# Mutations at a nanobody interface with a Dyadobacter carboxypeptidase family protein

The starting design is a nanobody that sits against strands and loops of its target, a carboxypeptidase family protein from Dyadobacter. All structures and changes in binding are computed predictions, not measurements.

Target: MKRRQLLKLLGLASPTLLIAASCKEKLPTSPTIVTGKIIDEKGLPLEGAGLRLSGTNWKGFTPVPTFLSVTAESDKDGNYKLSQLIPKDTEVVSILSMATDKVPTGNQGYVPYVSRNNSFVPETAPVDIARENWGKTTTLNYQFIKQ

Starting nanobody: QVQLVESGGGLVQPGGSLRLSCAASGSDISLYPMGWYRQAPGKQRELVAHITRYGKTNYADSVKGRFTISRDNAKNTVYLQMNSLKPEDTAVYYCNEQRLYWDSNNKLQEKPTDSWGQGTQVTVSS

In silico complex, binder last:
Amino acid sequence: MKRRQLLKLLGLASPTLLIAASCKEKLPTSPTIVTGKIIDEKGLPLEGAGLRLSGTNWKGFTPVPTFLSVTAESDKDGNYKLSQLIPKDTEVVSILSMATDKVPTGNQGYVPYVSRNNSFVPETAPVDIARENWGKTTTLNYQFIKQ
Amino acid sequence: QVQLVESGGGLVQPGGSLRLSCAASGSDISLYPMGWYRQAPGKQRELVAHITRYGKTNYADSVKGRFTISRDNAKNTVYLQMNSLKPEDTAVYYCNEQRLYWDSNNKLQEKPTDSWGQGTQVTVSS
Repeated sequence: MKRRQLLKLLGLASPTLLIAASCKEKLPTSPTIVTGKIIDEKGLPLEGAGLRLSGTNWKGFTPVPTFLSVTAESDKDGNYKLSQLIPKDTEVVSILSMATDKVPTGNQGYVPYVSRNNSFVPETAPVDIARENWGKTTTLNYQFIKQ
Repeated sequence: QVQLVESGGGLVQPGGSLRLSCAASGSDISLYPMGWYRQAPGKQRELVAHITRYGKTNYADSVKGRFTISRDNAKNTVYLQMNSLKPEDTAVYYCNEQRLYWDSNNKLQEKPTDSWGQGTQVTVSS
């Protein structure tokens, strides 16, 4: 007596309502962690090398960070750790080298290389942390080559 | 070195449709946001459509609702579906990969690479 009218109202639910119900993405409940080792051109541990983890969304054509810069510097053994709970509305999480006082980068400093398929390749862009690895630990090694 | 080859342009009457393709080689586009640009004679190249790595799209107001950007990462290809074309859409169309960086003022920025294809001409006239 009343369910047919309720179903008629609910049965006319827009495709948007169905899409929202079926496409809801899970946010991680644990931090996304990136760890690894940074070595120099001789293959020795490099202390003080900098990395930045950032989350990005877009407003129109404009990229906007979703969390404050999360940075790390490698220790005496060349180890680093980045950790961040990924905020909602984050589209992309990426890691990029950064200059530090101890390890400057650029023409007269170090040139960063990142591990890919067991080889070091030039870091020409931020490395994306794939969404299936959010809330998990990713190992990412670098080689900074002094010019 | 990345190479970008645009195709699918042509002459079309107002109200018509075209589908542009951008085939990339020497770079894996699944790693980057992608953009479609256009340049009319005597004008600056302008970004008209943008797609993130994970498929979020944005458009210039002049094409919103008429143009649709999409990507097929398995084919290393990005597309621009252009509907309801107007004479003011006449231009050479280019695709490019986008790079994020932190500028000297520590602000997040995005720019196309310096590597451009030949583009594909779109002409809308009766």

Numbering is sequential along each chain, not by an antibody scheme. Target Trp58 lies among binder Pro33, His50, Thr52, Leu100 and Glu110, while target Phe61 rests against binder Leu47, His50, Asn58 and Ala60. The binder's CDR2 loop also reaches target Glu91 and Asp128, and CDR3 covers target Pro63 to Pro65.

## p.Lys56Thr + p.Glu110Gln

With p.Lys56Thr + p.Glu110Gln, the candidate ranks worse than the starting design, which remains the baseline. In CDR2, Lys56 hydrogen-bonds to target Asn57 and the Trp58 backbone, whereas the shorter threonine engages target Glu91. In CDR3, Gln110 keeps the bond to target Trp58 and adds one to the Phe61 backbone. Losing the lysine's bonds may outweigh that gain.

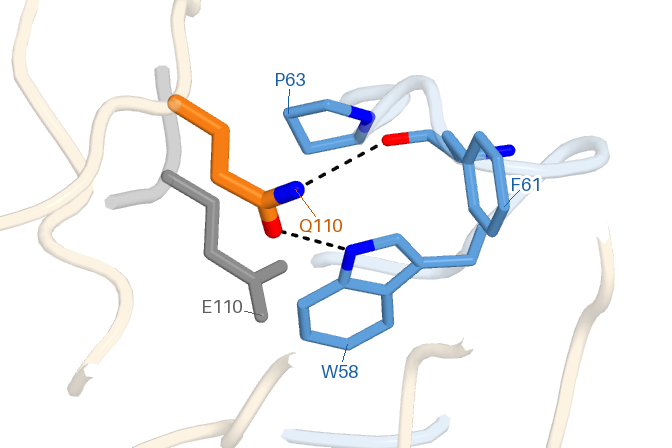
Binder p.Glu110Gln, with the old side chain in gray, the new in orange, and target Trp58, Phe61 and Pro63 in blue. In every panel, a dashed line is a polar contact in that particular model; the discussion ignores those that don't recur across predictions.

## p.Trp102Phe

The mutation p.Trp102Phe ranks better and enters the baseline. Tryptophan at this CDR3 position leans on target Arg52, while phenylalanine meets target Leu68 and Leu96. The smaller, wholly nonpolar ring probably fits this hydrophobic surface more comfortably.

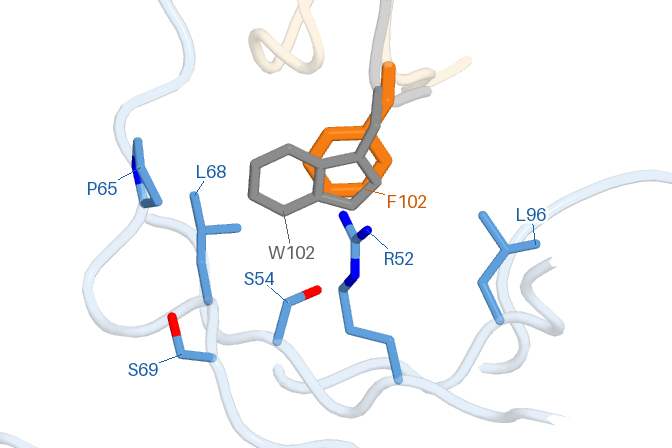
Binder p.Trp102Phe among target residues including Arg52, Leu68 and Leu96.

## p.Tyr32Met + p.Phe102Asn

Combining p.Tyr32Met + p.Phe102Asn gives a candidate that ranks lower and is dropped. CDR1 residue 32 only grazes target Ala125 in either form. Binder Asn102 leaves the target leucines for Arg52, so the lost hydrophobic contact is the likelier cause.

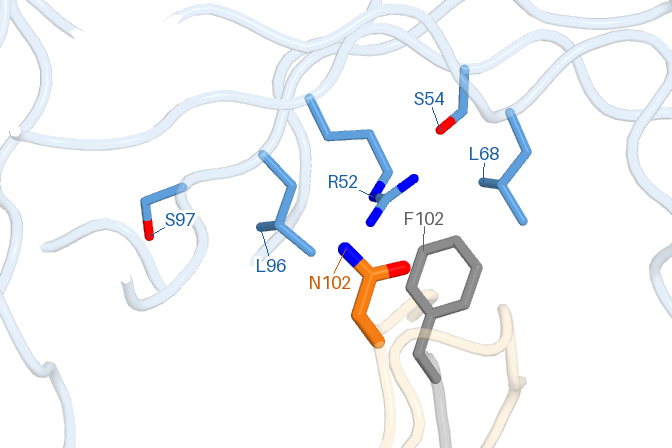
Binder p.Phe102Asn beside target Arg52, Leu68 and Leu96.

## p.His50Phe + p.Tyr59Gln

The CDR2 pair p.His50Phe + p.Tyr59Gln ranks far worse, and the baseline stands. Binder His50 lies against target Trp58 and Phe61, while Tyr59 merely brushes the latter. The candidate cannot be placed reliably, so its contacts are unknown, although the histidine's central position makes it the stronger suspect.

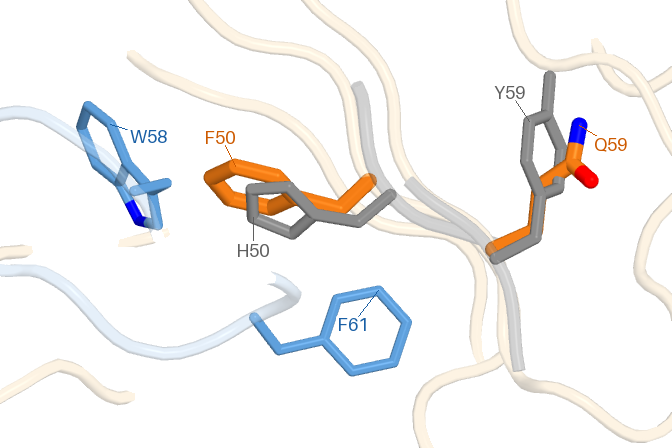
Binder p.His50Phe + p.Tyr59Gln with target Trp58 and Phe61.

## p.Arg53Asn + p.Gly55Arg

The candidate carrying p.Arg53Asn + p.Gly55Arg ranks higher and becomes the baseline. CDR2 residue 53 exchanges a salt bridge with target Asp128 for contact with Val92. Binder Arg55, like the glycine, hardly reaches target Glu91. Elsewhere, binder Tyr32 settles against target Ala125, and binder Leu100 against target Thr56. These additions may offset the lost salt bridge, but do not clearly explain the gain.

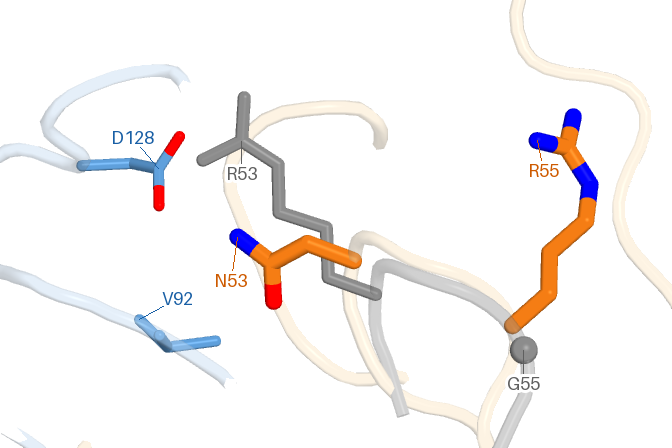
Binder p.Arg53Asn + p.Gly55Arg with target Val92 and Asp128.

## p.His50Ile + p.Tyr59Met

The pair p.His50Ile + p.Tyr59Met ranks far lower and is discarded. It removes the binder histidine beside target Trp58 and Phe61, and no dependable binding mode emerges. Aromatic and aliphatic replacements fare alike, suggesting that histidine's shape or polarity matters, though binder Tyr59 changes both times.

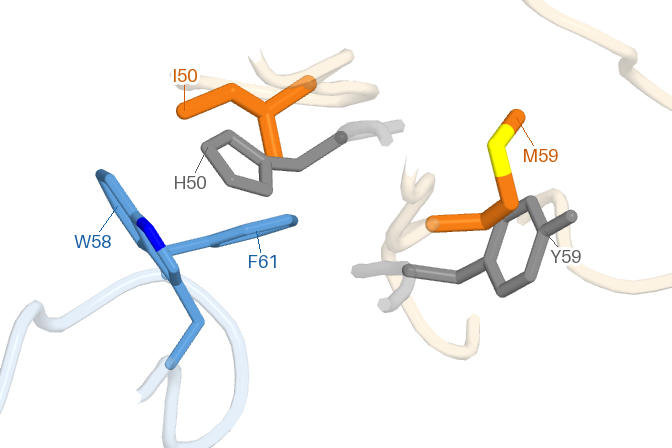
Binder p.His50Ile + p.Tyr59Met near target Trp58 and Phe61.

## p.Asn53Arg + p.Leu108Pro

With p.Asn53Arg + p.Leu108Pro, the design ranks better, and both mutations are kept. Restored binder Arg53 recovers its salt bridge with target Asp128. In CDR3, Pro108 retains the leucine's contacts with target Thr56, Pro63 and Pro65 and adds Val64, while binder Phe102 gains target Ser54 and Pro126.

Charge pairing and a stiffer loop could each contribute. The improvement comes even though binder Tyr54 loses its hydrogen bond to target Asp128 and binder Leu100 leaves target Trp58.

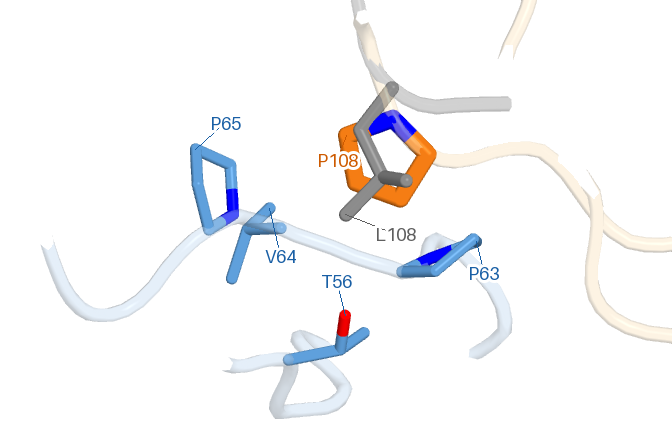
Binder p.Leu108Pro with target Thr56, Pro63, Val64 and Pro65.

## p.Lys56Arg + p.Pro108Leu

The combination p.Lys56Arg + p.Pro108Leu ranks far worse, leaving the baseline unchanged. Its placement is too uncertain to assign contacts. Because earlier baselines accommodate binder Leu108, suspicion falls on Arg56. Its broad guanidinium group may not fit where lysine bonds to target Asn57 and the Trp58 backbone, despite carrying the same charge.

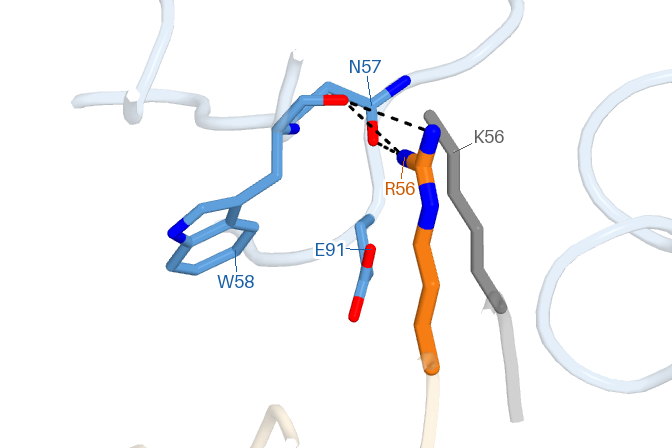
Binder p.Lys56Arg beside target Asn57, Trp58 and Glu91.

## p.Thr52Ser + p.Phe102Leu

After p.Thr52Ser + p.Phe102Leu, the candidate ranks far lower and is set aside. In the baseline, binder Thr52 touches target Trp58 and hydrogen-bonds to Glu91, while binder Phe102 covers target Ser54, Ser94, Leu96 and Pro126. Removing a methyl group and an aromatic ring could loosen both patches, but there is no trustworthy complex to check this against.

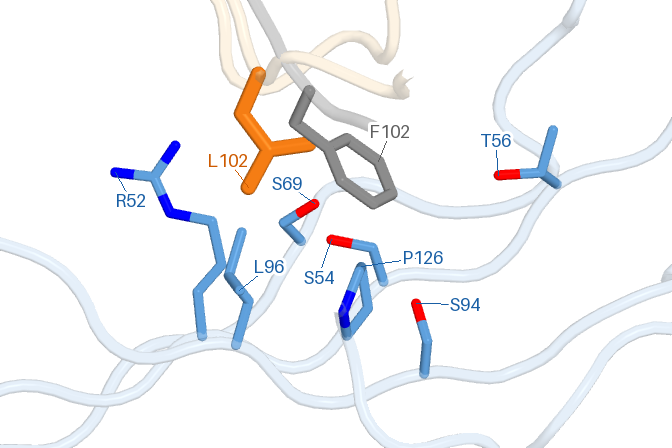
Binder p.Phe102Leu among target residues including Ser54, Ser94, Leu96 and Pro126.

## p.Pro33His + p.Glu110Gln

The pair p.Pro33His + p.Glu110Gln ranks higher and is carried forward. In CDR1, His33 rests on target Trp58 as proline does. Binder Gln110 preserves the contacts with target Trp58 and Pro63 and adds a hydrogen bond to the Phe61 backbone, plausibly because an amide can donate where a carboxylate cannot. Binder Tyr54 regains its bond to target Asp128, and binder Leu100 returns to target Trp58.

Gln110 also appears in the lower-ranking candidate with p.Lys56Thr, so its extra bond does not guarantee improvement.

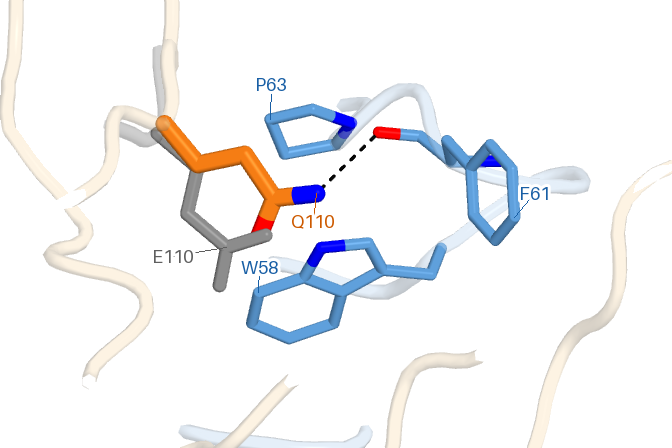
Binder p.Glu110Gln with target Trp58, Phe61 and Pro63.

## p.Leu100Ile + p.Gln109Arg

In CDR3, p.Leu100Ile + p.Gln109Arg ranks far worse and is not retained. Binder Leu100 spans target Thr56, Trp58 and Pro63, but isoleucine reaches only Trp58. Binder residue 109 stays at the fringe of target Pro63. Binder Phe102 and Pro108 also lose target Ser94 and Thr56, respectively, so branching nearer the backbone at position 100 may unsettle the loop.

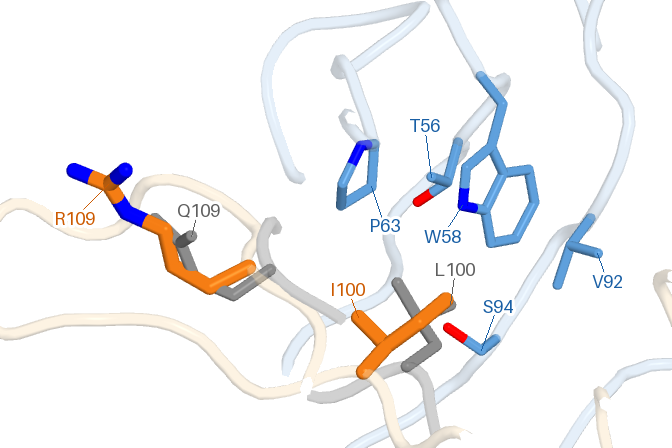
Binder p.Leu100Ile + p.Gln109Arg near target Thr56, Trp58 and Pro63.

## p.His33Tyr + p.Tyr54Phe

The candidate with p.His33Tyr + p.Tyr54Phe ranks far lower, so the baseline holds. Lacking the hydroxyl, binder Phe54 cannot hydrogen-bond to target Asp128, and it also leaves Val92, keeping only Arg131. The larger binder Tyr33 touches target Val92 as well as Trp58, while binder Thr52 loses its hold on target Trp58 and Glu91. Both the missing bond and crowding near CDR2 may contribute.

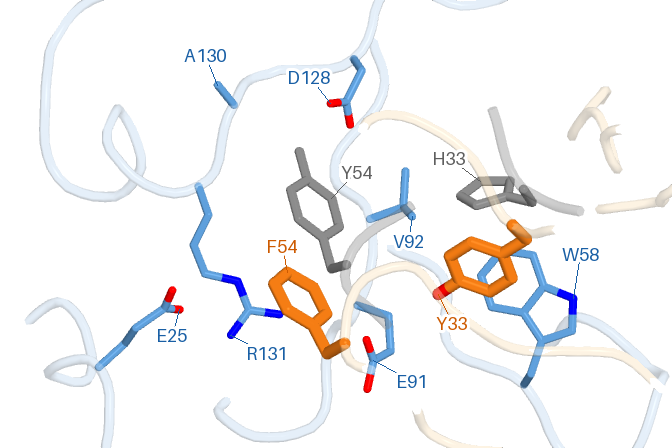
Binder p.His33Tyr + p.Tyr54Phe with target Trp58, Glu91, Val92, Asp128 and Arg131.

## p.His33Lys + p.Asn58Leu

With p.His33Lys + p.Asn58Leu, the design ranks far worse, and neither mutation is kept. Binder His33 offers a ring to target Trp58, and binder Asn58 in CDR2 bonds to the target Gly60 backbone while touching Phe61. Lysine lacks the ring and leucine's side chain cannot form that bond. Either loss could matter, but the prediction settles on no credible arrangement.

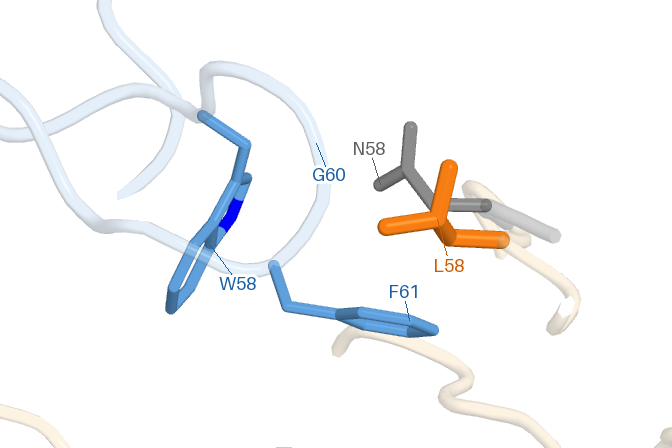
Binder p.Asn58Leu beside target Trp58, Gly60 and Phe61.

## p.Phe102Tyr + p.Gln110Phe

The pairing p.Phe102Tyr + p.Gln110Phe ranks far lower and is dropped. Binder Tyr102 meets target Leu96 in place of Ser54, Ser94 and Pro126. Binder Phe110 still lies against target Trp58 and Pro63 but forfeits the glutamine's hydrogen bonds. Binder Lys56 and Leu100 also lose their links to target Trp58, suggesting that the added bulk disturbs the centre of the interface.

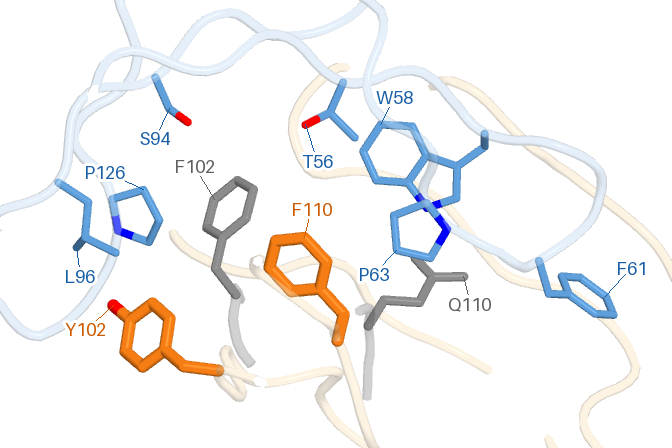
Binder p.Phe102Tyr + p.Gln110Phe with target Trp58, Phe61, Pro63, Ser94, Leu96 and Pro126.

## p.Tyr54Val + p.Phe102Leu

The candidate bearing p.Tyr54Val + p.Phe102Leu ranks far worse and does not replace the baseline. Binder Tyr54 engages target Val92, Asp128 and Arg131, whereas the short valine only skims Glu91 and Val92. Binder Leu102 leaves the phenylalanine's patch for target Arg52. CDR2 also loses hydrogen bonds to target Asn57 and Glu91, and new CDR1 contacts apparently fail to compensate.

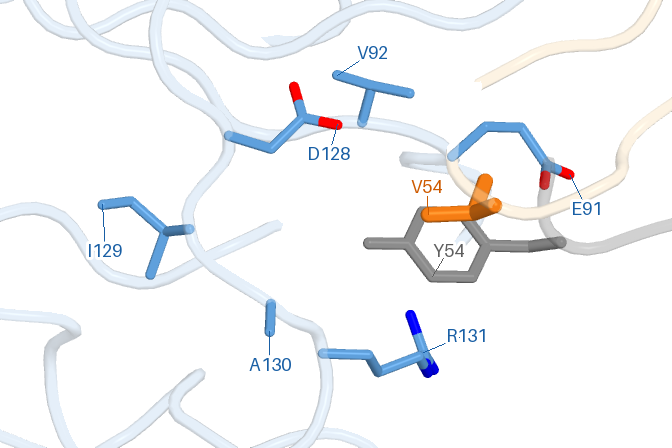
Binder p.Tyr54Val near target Glu91, Val92, Asp128 and Arg131.

## p.Pro33His + p.Gly55Arg + p.Trp102Phe + p.Leu108Pro + p.Glu110Gln

The best design overall carries these five mutations. It ranks far better than the start and has a confidently predicted interface. Only p.Trp102Phe is tested alone.

Final nanobody: QVQLVESGGGLVQPGGSLRLSCAASGSDISLYHMGWYRQAPGKQRELVAHITRYRKTNYADSVKGRFTISRDNAKNTVYLQMNSLKPEDTAVYYCNEQRLYFDSNNKPQQKPTDSWGQGTQVTVSS

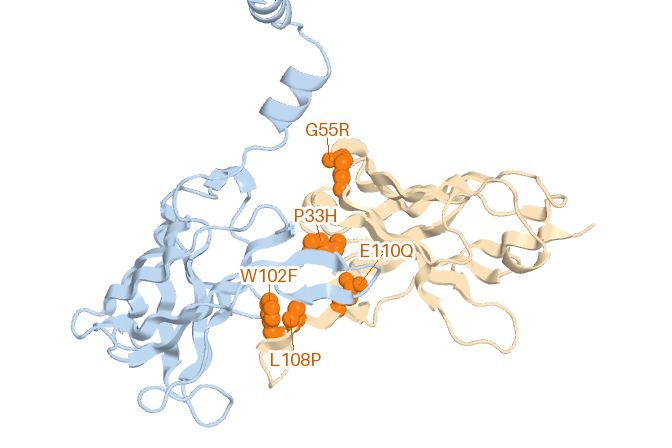
The final complex, with the target in pale blue, the binder in pale orange, and side chains differing from the start as orange spheres.

## What the predictions favor

The predictions favor a binder that surrounds target Trp58 and Phe61 with closely fitted side chains: histidines at 33 and 50, Leu100, and framework Leu47 and Ala60. Binder Lys56, Asn58 and Gln110 supply polar groups that hydrogen-bond to the backbone of the same target segment.

On one flank, target Glu91 and Asp128 are matched by the hydroxyls of binder Thr52 and Tyr54 and the charge of Arg53, although asparagine is tolerated at 53 and Arg55 has no clear contact role. On the other, the favored CDR3 has a nonpolar phenyl ring at 102 and a compact proline at 108.

The changes to avoid, with the caveat that all are tested in pairs, are hydrophobic replacements at binder positions 50, 58 and 110, loss of the hydroxyl at 54, and loss of the ring at 102. Even conservative mutations such as p.Lys56Arg, p.Thr52Ser and p.Leu100Ile occur in candidates that rank far lower, suggesting that predicted binding depends on exact shape as well as chemical class.